# An antibody Fv against NrdH-redoxin

The target was a small redox protein, an NrdH-redoxin from a gammaproteobacterium.

Target sequence: MRLIRFVLGRIILLVNWLTLPKGLERSEEAQRVVDEKLQDYRLYELTACPFCVRVRRECVRLSLPITRCNVSDPAVKAELEAGGGQFQVPCLRIARADDADEWLYESAEIVAYLRQQFLPQDMASSS

Starting Fv: VH: EVKLLESGPGLVAPSESLSITCTISGFPHYARRVSWIRQPPGKGLEWLGVIYSINVTNFNSLFKSRLSITRDNSKSQVFLEMDSLQTDDTAMYYCAKGDGKESLAYWGQGTSVTVSS VL: EIVMTQSPKFMSTSIGDRVNITCKATQNVEEFVTWYQQKPGQSPQALIFLASKRFTGVPARFTGSGSGTDFTLTINNVKSEDLADYFCLQDEDMPLTFGSGTKLEIK

Predicted starting complex, target first:
């Protein structure tokens, strides 16, 4: 039996997030560079987790179509626990070319990292 | 179990600098953000600033010009530096971090700093 | 910055009473409020996260409610060990800001 009121509240929040005005505008070429860079990123999350919503909202603001891995899937949960060391969401997995992947926990950490990597004042050099 | 321990000078003369070390031990969650908070005697809590695992910092604007926060992940330590201390900087200084619920759930016992001539 | 206005500043109550402590934010902080208890001579201890969820080991007589700008910590059936300072913290936006605190005294 489903928790109808809770689920409906979370669905409404998700719809409002998805209908927000488009975020940061970049040239098509600059956005392509960003999208290619994002291939190294995975966001482990739960749809209704408030901290996960905080990260997803920041991704919208920064125009980052990040790949989301929902930990309600047991295989995804096991992957997070094995790689990151604990079952906690949100977690950002960052692939490293010549090193083990980095697993960054906590929504505030993830938002700070994404801003450091993708904010416009730095993005002028990456476009 | 995560534990935090502040280590500082105790007594500081006016106009001099403060240096406090926060040592973090326990399960390896030490890569997460660490905040510094102070509490003057008989008063409330003042958030001073934060350092993230990626070395990005944010400071309370009231202290920004005098404050520096750095970390050494190899030693699981975070450092607070504050310049030009005055007597109203007398307080208990705490470091604090989250427990996965992103609240400041783990607090050190605090270190007392007295600024006196 | 977001100001957290906490009230009352002082409260004197009897064992068994119900106590309400409020925090009001100057801006929407959604659910990102944490409540703390600080007993005399101790570091703050977290009670409630995400406005309404208890940390492990926190007695059920402590409850949190609210979202957006108005938040309440309720202590039901006050006990002598509840003598402490209580405060809220918002963690929606930097700088992090604390409420000014409520000193709870037990008659």
């Amino acid at each position: 039996m489903r928790l109808i009121r809770f689920v409906l509240g979370r669905i409404i929040l998700l719809v409002n997030w998805l209908t927000l005005p488009k975020g940061l505008e970049r040239s098509e070429e600059a956005q392509r560079v960003v999208d290619e860079k994002l291939q190294d990123y995975r966001l482990y999350e739960l749809t209704a987790c408030p901290f996960c919503v905080r990260v997803r909202r920041e991704c919208v603001r920064l125009s980052l179509p990040i790949t989301r891995c929902n930990v309600s899937d047991p295989a995804v949960k096991a992957e997070l626990e094995a790689g990151g060391g604990q079952f906690q969401v949100p977690c950002l997995r960052i692939a490293r070319a010549d090193d083990a992947d980095e697993w960054l926990y906590e929504s505030a950490e993830i938002v700070a990292y994404l801003r450091q990597q993708f904010l416009p004042q730095d993005m002028a050099s990456s476009s | 179990e995560v534990k935090l321990l502040e280590s500082g000078p105790g007594l500081v003369a006016p106009s001099e600098s403060l240096s406090i070390t926060c040592t973090i031990s326990g399960f390896p969650h030490y890569a997460r953000r660490v905040s510094w908070i102070r509490q003057p005697p008989g008063k409330g809590l003042e958030w001073l600033g934060v350092i993230y695992s990626i070395n990005v910092t944010n400071f309370n604007s009231l202290f920004k010009s005098r404050l520096s926060i750095t970390r050494d992940n190899s030693k699981s330590q975070v450092f607070l530096e504050m310049d030009s201390l005055q007597t109203d900087d007398t307080a208990m200084y705490y470091c604090a971090k989250g427990d996965g619920k992103e609240s400041l759930a783990y607090w050190g016992q605090g270190t007392s700093v007295t600024v006196s001539s | 910055e977001i100001v957290m206005t906490q009230s009352p500043k002082f409260m004197s109550t009897s064992i068994g009473d119900r106590v309400n402590i409020t925090c009001k934010a100057t801006q929407n902080v959604e659910e990102f409020v944490t409540w703390y208890q600080q007993k005399p001579g101790q570091s703050p201890q977290a009670l409630i996260f995400l406005a309404s969820k208890r940390f492990t080991g926190v007695p059920a007589r402590f409850t949190g409610s609210g979202s957006g700008t108005d938040f309440t910590l309720t202590i039901n059936n006050v006990k002598s060990e509840d003598l402490a300072d209580y405060f809220c913290l918002q963690d929606e936006d930097m700088p992090l800001t604390f409420g000014s605190g409520t000193k709870l005294e037990i008659k």

The site ran from a helix bearing Pro50, Phe51 and Arg54, across the Glu106 loop, to the helix spanning Ser107 to Gln116. Binder residues carry H: or L: for heavy or light chain and are numbered sequentially; target residues have no prefix. All structures and binding effects here were computed predictions, not measurements.

## The loops across the site

Round 1 changed H:histidine 29 to glutamine, H:aspartate 99 to threonine, H:lysine 101 to phenylalanine and H:glutamate 102 to isoleucine, a large predicted downgrade to binding. No reliable pose emerged. H:Glu102 had hydrogen-bonded to Ser107 and Ala108, which isoleucine's side chain cannot do, though any of the four could have been responsible.

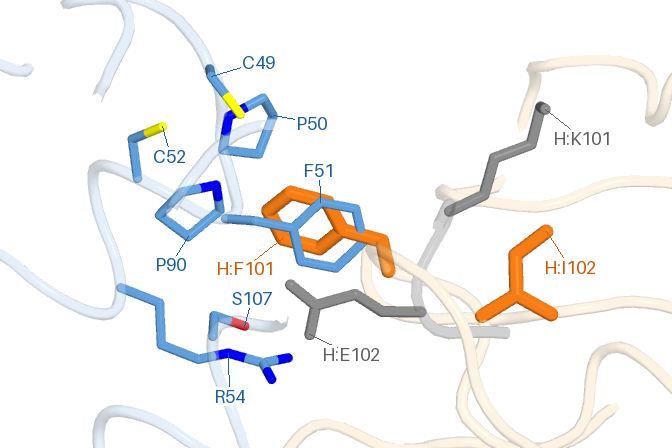
H:Ile102 and H:Phe101 on the parent's pose near Phe51 and Ser107, with old side chains gray, new ones orange and target residues blue. Each close-up shows one of several predicted models, with close polar atoms joined by dashes; only those that persist from model to model count as bonds in the text.

In round 2, H:arginine 33 to tryptophan, H:tyrosine 52 to glutamine, H:lysine 101 to arginine and L:glutamate 92 to aspartate left a far poorer predicted binder. Its placement was uncertain. H:Arg33 and H:Tyr52 had both rested against Ala108, so reshaping them together may have spoiled that fit.

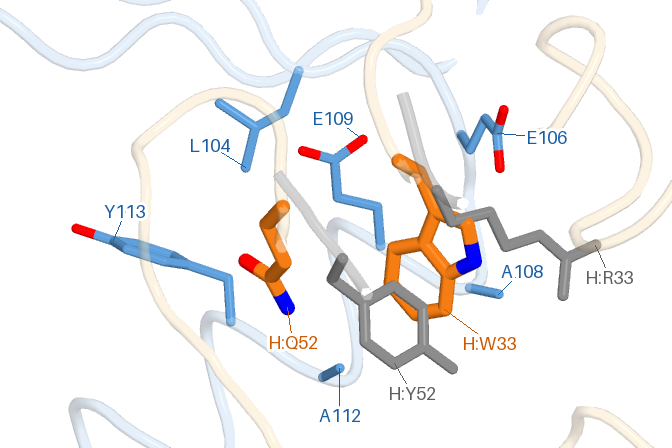
H:Trp33 and H:Gln52 beside Ala108, Glu109 and Ala112.

Round 3, H:alanine 31 to tyrosine with L:phenylalanine 32 to tryptophan, seemed to diminish modelled affinity sharply. Again the Fv found no convincing pose. H:Ala31 had grazed Glu109 and L:Phe32 had lain against Phe51 and Arg54; perhaps one or both lacked room for more bulk.

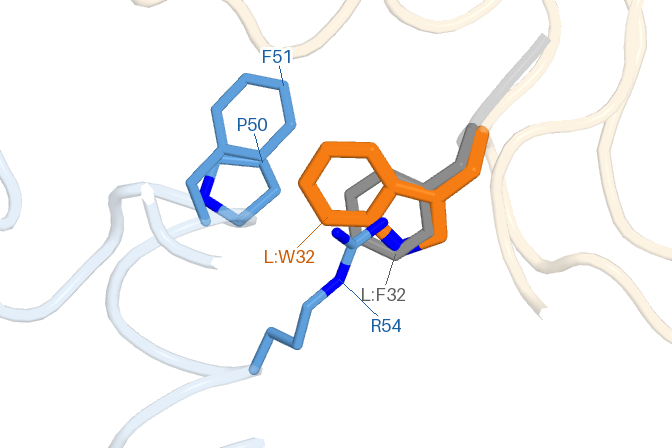
L:Trp32 on the parent's pose near Pro50, Phe51 and Arg54.

Round 4 made H:alanine 31 to serine, H:arginine 32 to asparagine, H:tyrosine 52 to glutamine and L:phenylalanine 32 to serine, and greatly lowered predicted affinity. Two contacting aromatic rings were gone, along with the arginine that had reached Gln88, and no pose could be trusted.

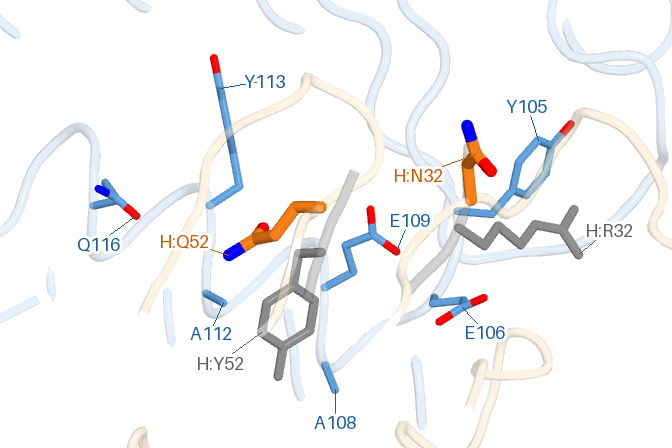
H:Asn32 and H:Gln52 near Glu106, Glu109 and Ala112.

## CDR-H3 at Phe51 and Ser107

Round 5 introduced H:tyrosine 30 to arginine and H:lysine 101 to asparagine, with no real shift in predicted binding. Position 30 made no stable contact either way. Where the lysine had only brushed Phe51, H:Asn101 packed against it and hydrogen-bonded to the Val89 and Ser107 backbone. Why this brought no gain was unclear.

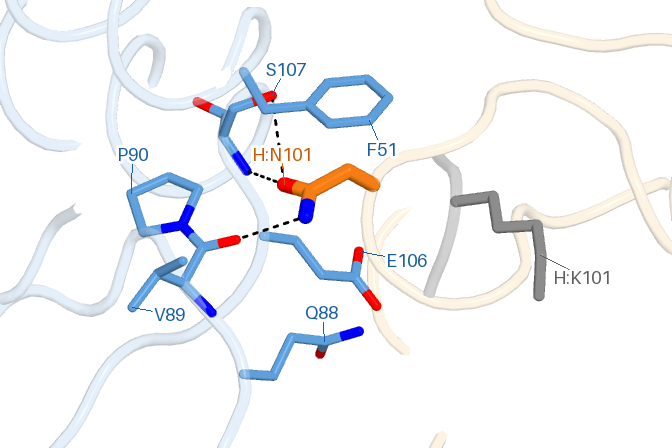
H:Asn101 near Phe51, Val89 and Ser107, with the parent laid onto the new pose.

Round 6 combined H:arginine 32 to glycine, H:isoleucine 54 to threonine, H:lysine 101 to aspartate and L:glutamate 30 to aspartate, and was roughly neutral for predicted binding. The pose moved. H:Asp101 took over contacts with Phe51, Glu106 and the Ser107 backbone from H:Glu102, while the Gln88 bond vanished and H:Arg33 approached the like-charged Arg54. Gains and losses presumably cancelled, and the starting design remained the parent.

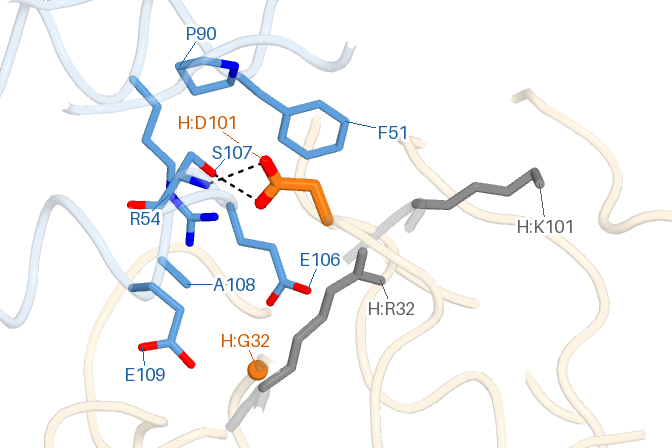
H:Asp101 and H:Gly32 near Phe51, Glu106 and Ser107, with the parent laid onto the new pose.

## Glu106 and the Glu109 helix

In round 7, H:tyrosine 30 to arginine, H:arginine 33 to serine, H:valine 56 to leucine and H:glycine 98 to serine gave a better predicted binder. H:Ser33 traded the arginine's contacts with Ala108 and Glu109 for hydrogen bonds to Glu106, which H:Ser98 also engaged. Two small hydroxyl donors plausibly suited that carboxylate. H:Arg30 reached the Trp103 backbone, H:Leu56 lay against Ala112, and L:Asp91 gained a salt bridge to Arg54. All four substitutions entered the new parent, their individual contributions unresolved.

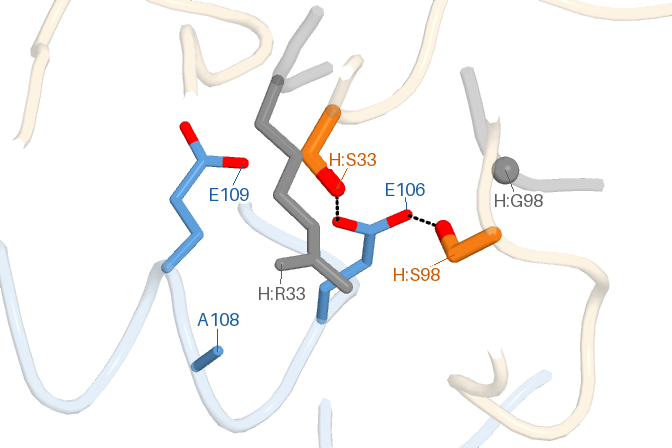
H:Ser33 and H:Ser98 with Glu106, Ala108 and Glu109.

Round 8 brought H:isoleucine 54 to threonine, L:leucine 50 to arginine, L:aspartate 91 to glycine and L:aspartate 93 to serine, and seemed to diminish modelled affinity. H:Thr54 added a hydrogen bond to Glu109 but lost Tyr113, while L:Arg50 still covered Pro50 and Phe51. L:Gly91 gave up the Arg54 salt bridge, so stripping acids from a basic patch may have contributed.

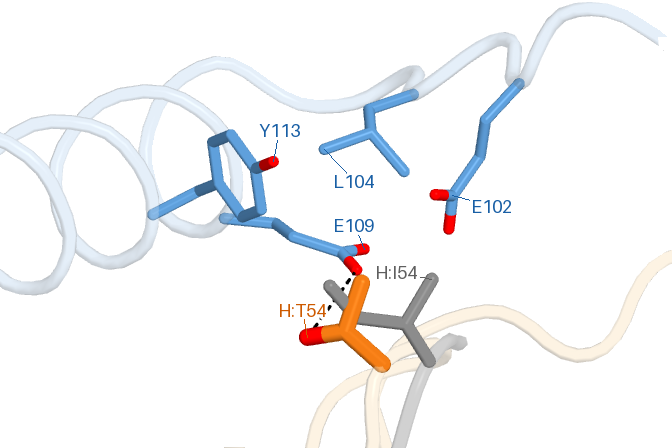
H:Thr54 among Leu104, Glu109 and Tyr113.

Round 9 changed H:arginine 32 to tyrosine, H:tyrosine 52 to glutamate, H:serine 53 to leucine and L:leucine 50 to tyrosine, which lowered predicted affinity steeply. No dependable pose remained. The set put an acid where tyrosine had covered Glu109 and removed the serine hydroxyl bonded to it, both plausible penalties.

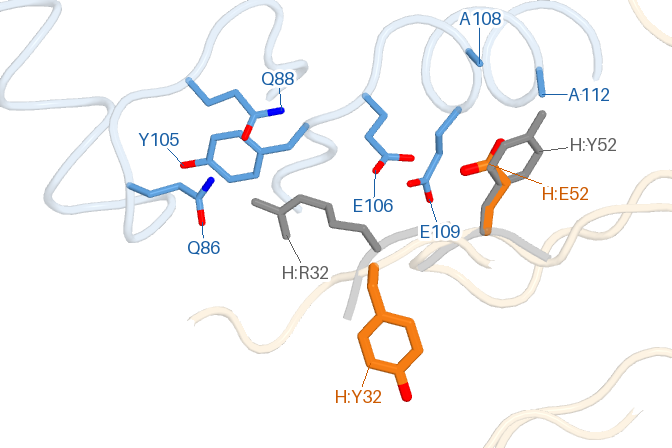
H:Glu52 and H:Tyr32 on the parent's pose near Gln86, Glu106 and Glu109.

Round 10 introduced H:arginine 30 to proline and H:tyrosine 52 to arginine, and predicted binding declined. H:Arg52 formed a salt bridge with Glu109 but lost the ring's contact with Ala108. H:Pro30 dropped the Trp103 bond, and a hydrogen bond from H:Ser33 switched from Glu106 to Glu109. The new charge pair apparently could not cover those losses.

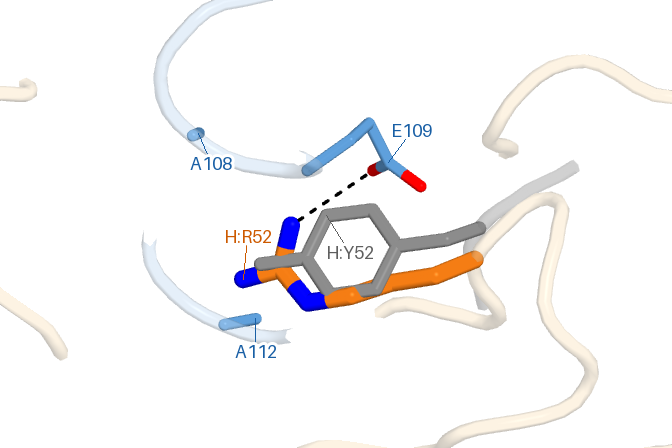
H:Arg52 beside Ala108, Glu109 and Ala112.

## Both flanks, from Pro50 to Tyr113

Round 11, H:lysine 101 to asparagine with L:methionine 94 to leucine, was a predicted upgrade to binding. H:Asn101 again packed against Phe51 and bonded to the Val89 and Ser107 backbone, now adding the Ser107 side chain, while H:Glu102 ceded contacts there. Position 94 made no lasting contact before or after. Given round 5, the asparagine's value may have depended on its surroundings, or L:Leu94 may have helped indirectly. Both were carried forward.

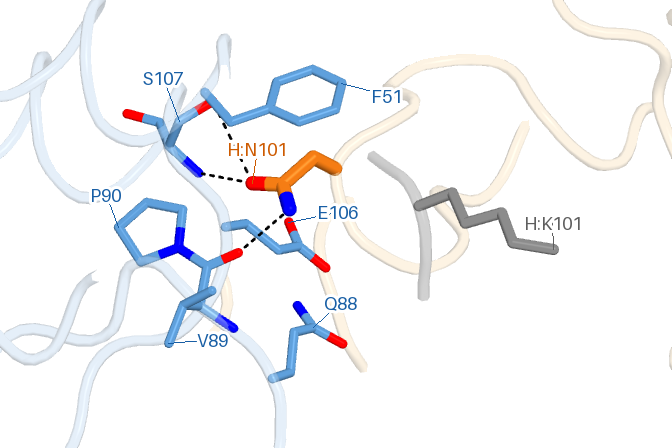
H:Asn101 with Phe51, Val89 and Ser107, with the parent laid onto the new pose.

In round 12, H:serine 33 to asparagine and H:isoleucine 54 to asparagine left a poorer predicted binder than this new parent. H:Asn33 kept the Glu106 bond, but H:Asn54 held Leu104 while losing Glu102 and Tyr113, and L:Phe32 slipped off Pro50. Reduced nonpolar packing was the likeliest cost.

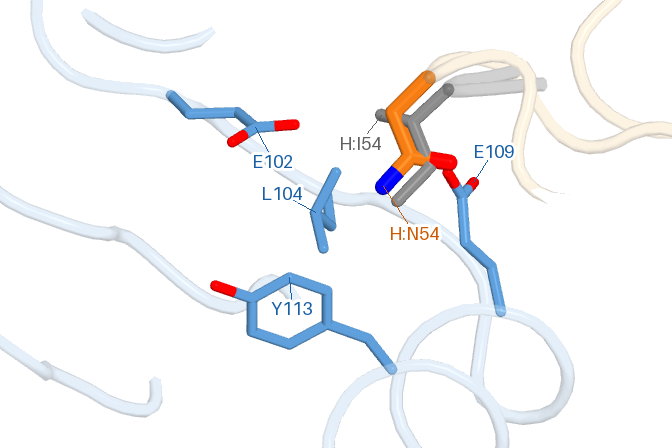
H:Asn54 near Glu102, Leu104 and Tyr113.

Round 13, H:serine 33 to leucine with L:phenylalanine 32 to asparagine, seemed to diminish modelled affinity severely. Leucine had no side-chain donor for Glu106, and L:Asn32 only grazed Arg54 where the ring had spanned Pro50, Phe51 and Arg54. Two separate anchors had probably weakened at once.

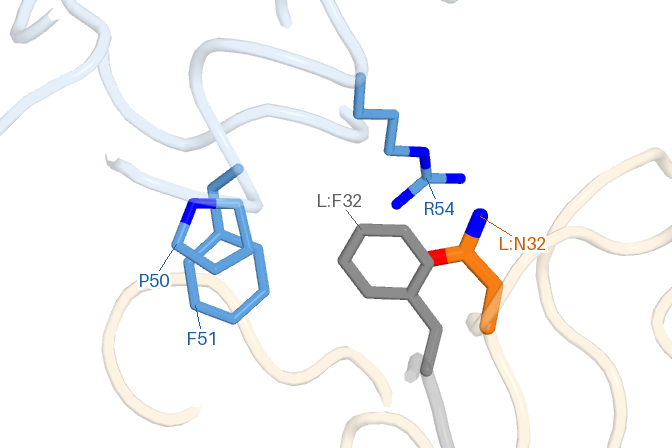
L:Asn32 facing Pro50, Phe51 and Arg54.

Round 14 made H:tyrosine 52 to histidine and H:asparagine 101 to leucine, and lowered predicted affinity by a wide margin. The smaller ring lost Ala108. H:Leu101 forfeited the asparagine's hydrogen bonds and scarcely met Phe51; H:Glu102 recovered its old contacts, evidently without compensating.

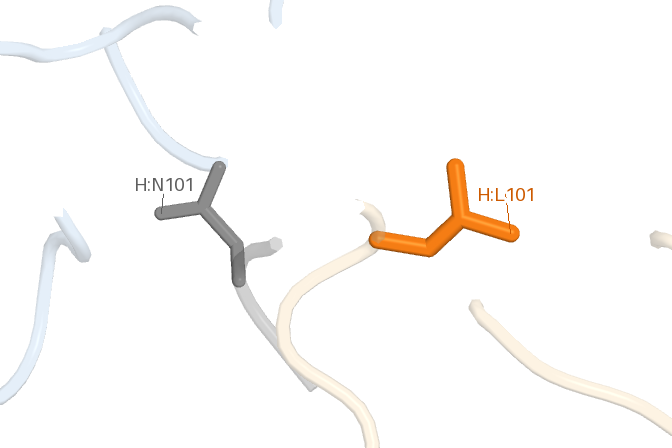
H:Leu101, with the parent laid onto the new pose and no target residue close enough to draw.

Round 15 introduced L:phenylalanine 32 to alanine and L:leucine 50 to tyrosine, and predicted binding fell. L:Tyr50 covered Pro50 and Phe51 as leucine had, but L:Ala32 made no consistent contact, pointing to the missing phenyl ring as the likelier cause.

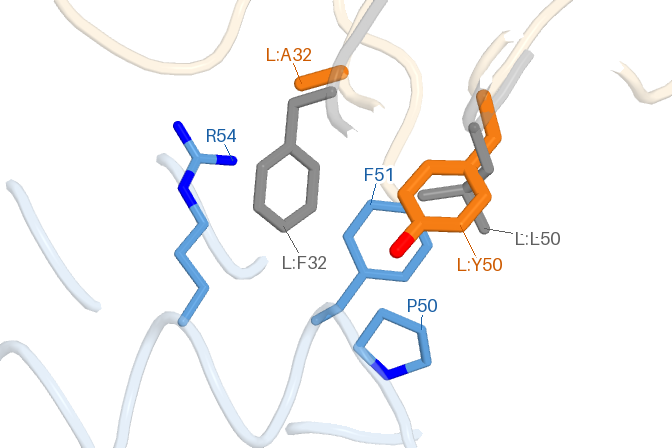
L:Tyr50 and L:Ala32 near Pro50, Phe51 and Arg54.

## What the interface favored

The best design came from round 11, with a confidently modelled interface and far better predicted binding than the start. It carried H:Arg30, H:Ser33, H:Leu56, H:Ser98, H:Asn101 and L:Leu94.

Final Fv: VH: EVKLLESGPGLVAPSESLSITCTISGFPHRARSVSWIRQPPGKGLEWLGVIYSINLTNFNSLFKSRLSITRDNSKSQVFLEMDSLQTDDTAMYYCAKSDGNESLAYWGQGTSVTVSS VL: EIVMTQSPKFMSTSIGDRVNITCKATQNVEEFVTWYQQKPGQSPQALIFLASKRFTGVPARFTGSGSGTDFTLTINNVKSEDLADYFCLQDEDLPLTFGSGTKLEIK

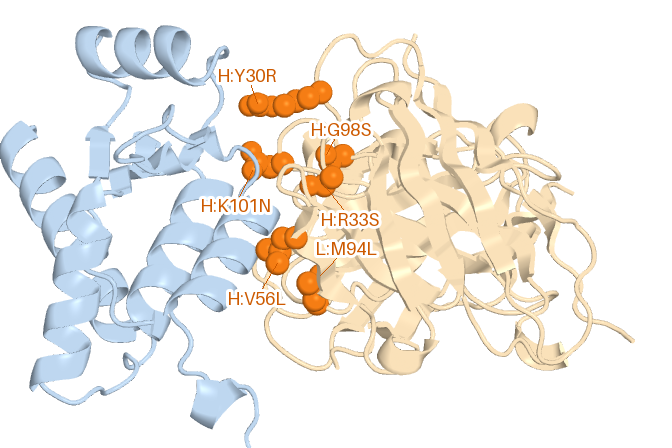
The final complex, target pale blue and binder pale orange, with side chains that differ from the start as orange spheres.

The predictions favored a polar center between two packed flanks. In the center, that meant small hydroxyl groups at H:33 and H:98 for Glu106, H:Ser53 for Glu109, and a short polar side chain at H:101, as in asparagine, for Ser107 and the Val89 backbone. On one flank, H:Tyr52 covered Ala108 to Ala112, with aliphatic H:Ile54 against Leu104 and Tyr113 and H:Leu56 beside them. On the other, L:Phe32 and L:Leu50 covered Pro50 and Phe51, with L:Asp91 and L:Asp93 facing Arg54 and Arg115.

Substitutions always came in groups, so these preferences remain inferences. Still, every variant that replaced H:Tyr52 or L:Phe32 had poorer predicted binding, as did those with large hydrophobic side chains at H:33 or H:101. The predictions argued against those changes, and against trading established packing for one extra hydrogen bond or salt bridge.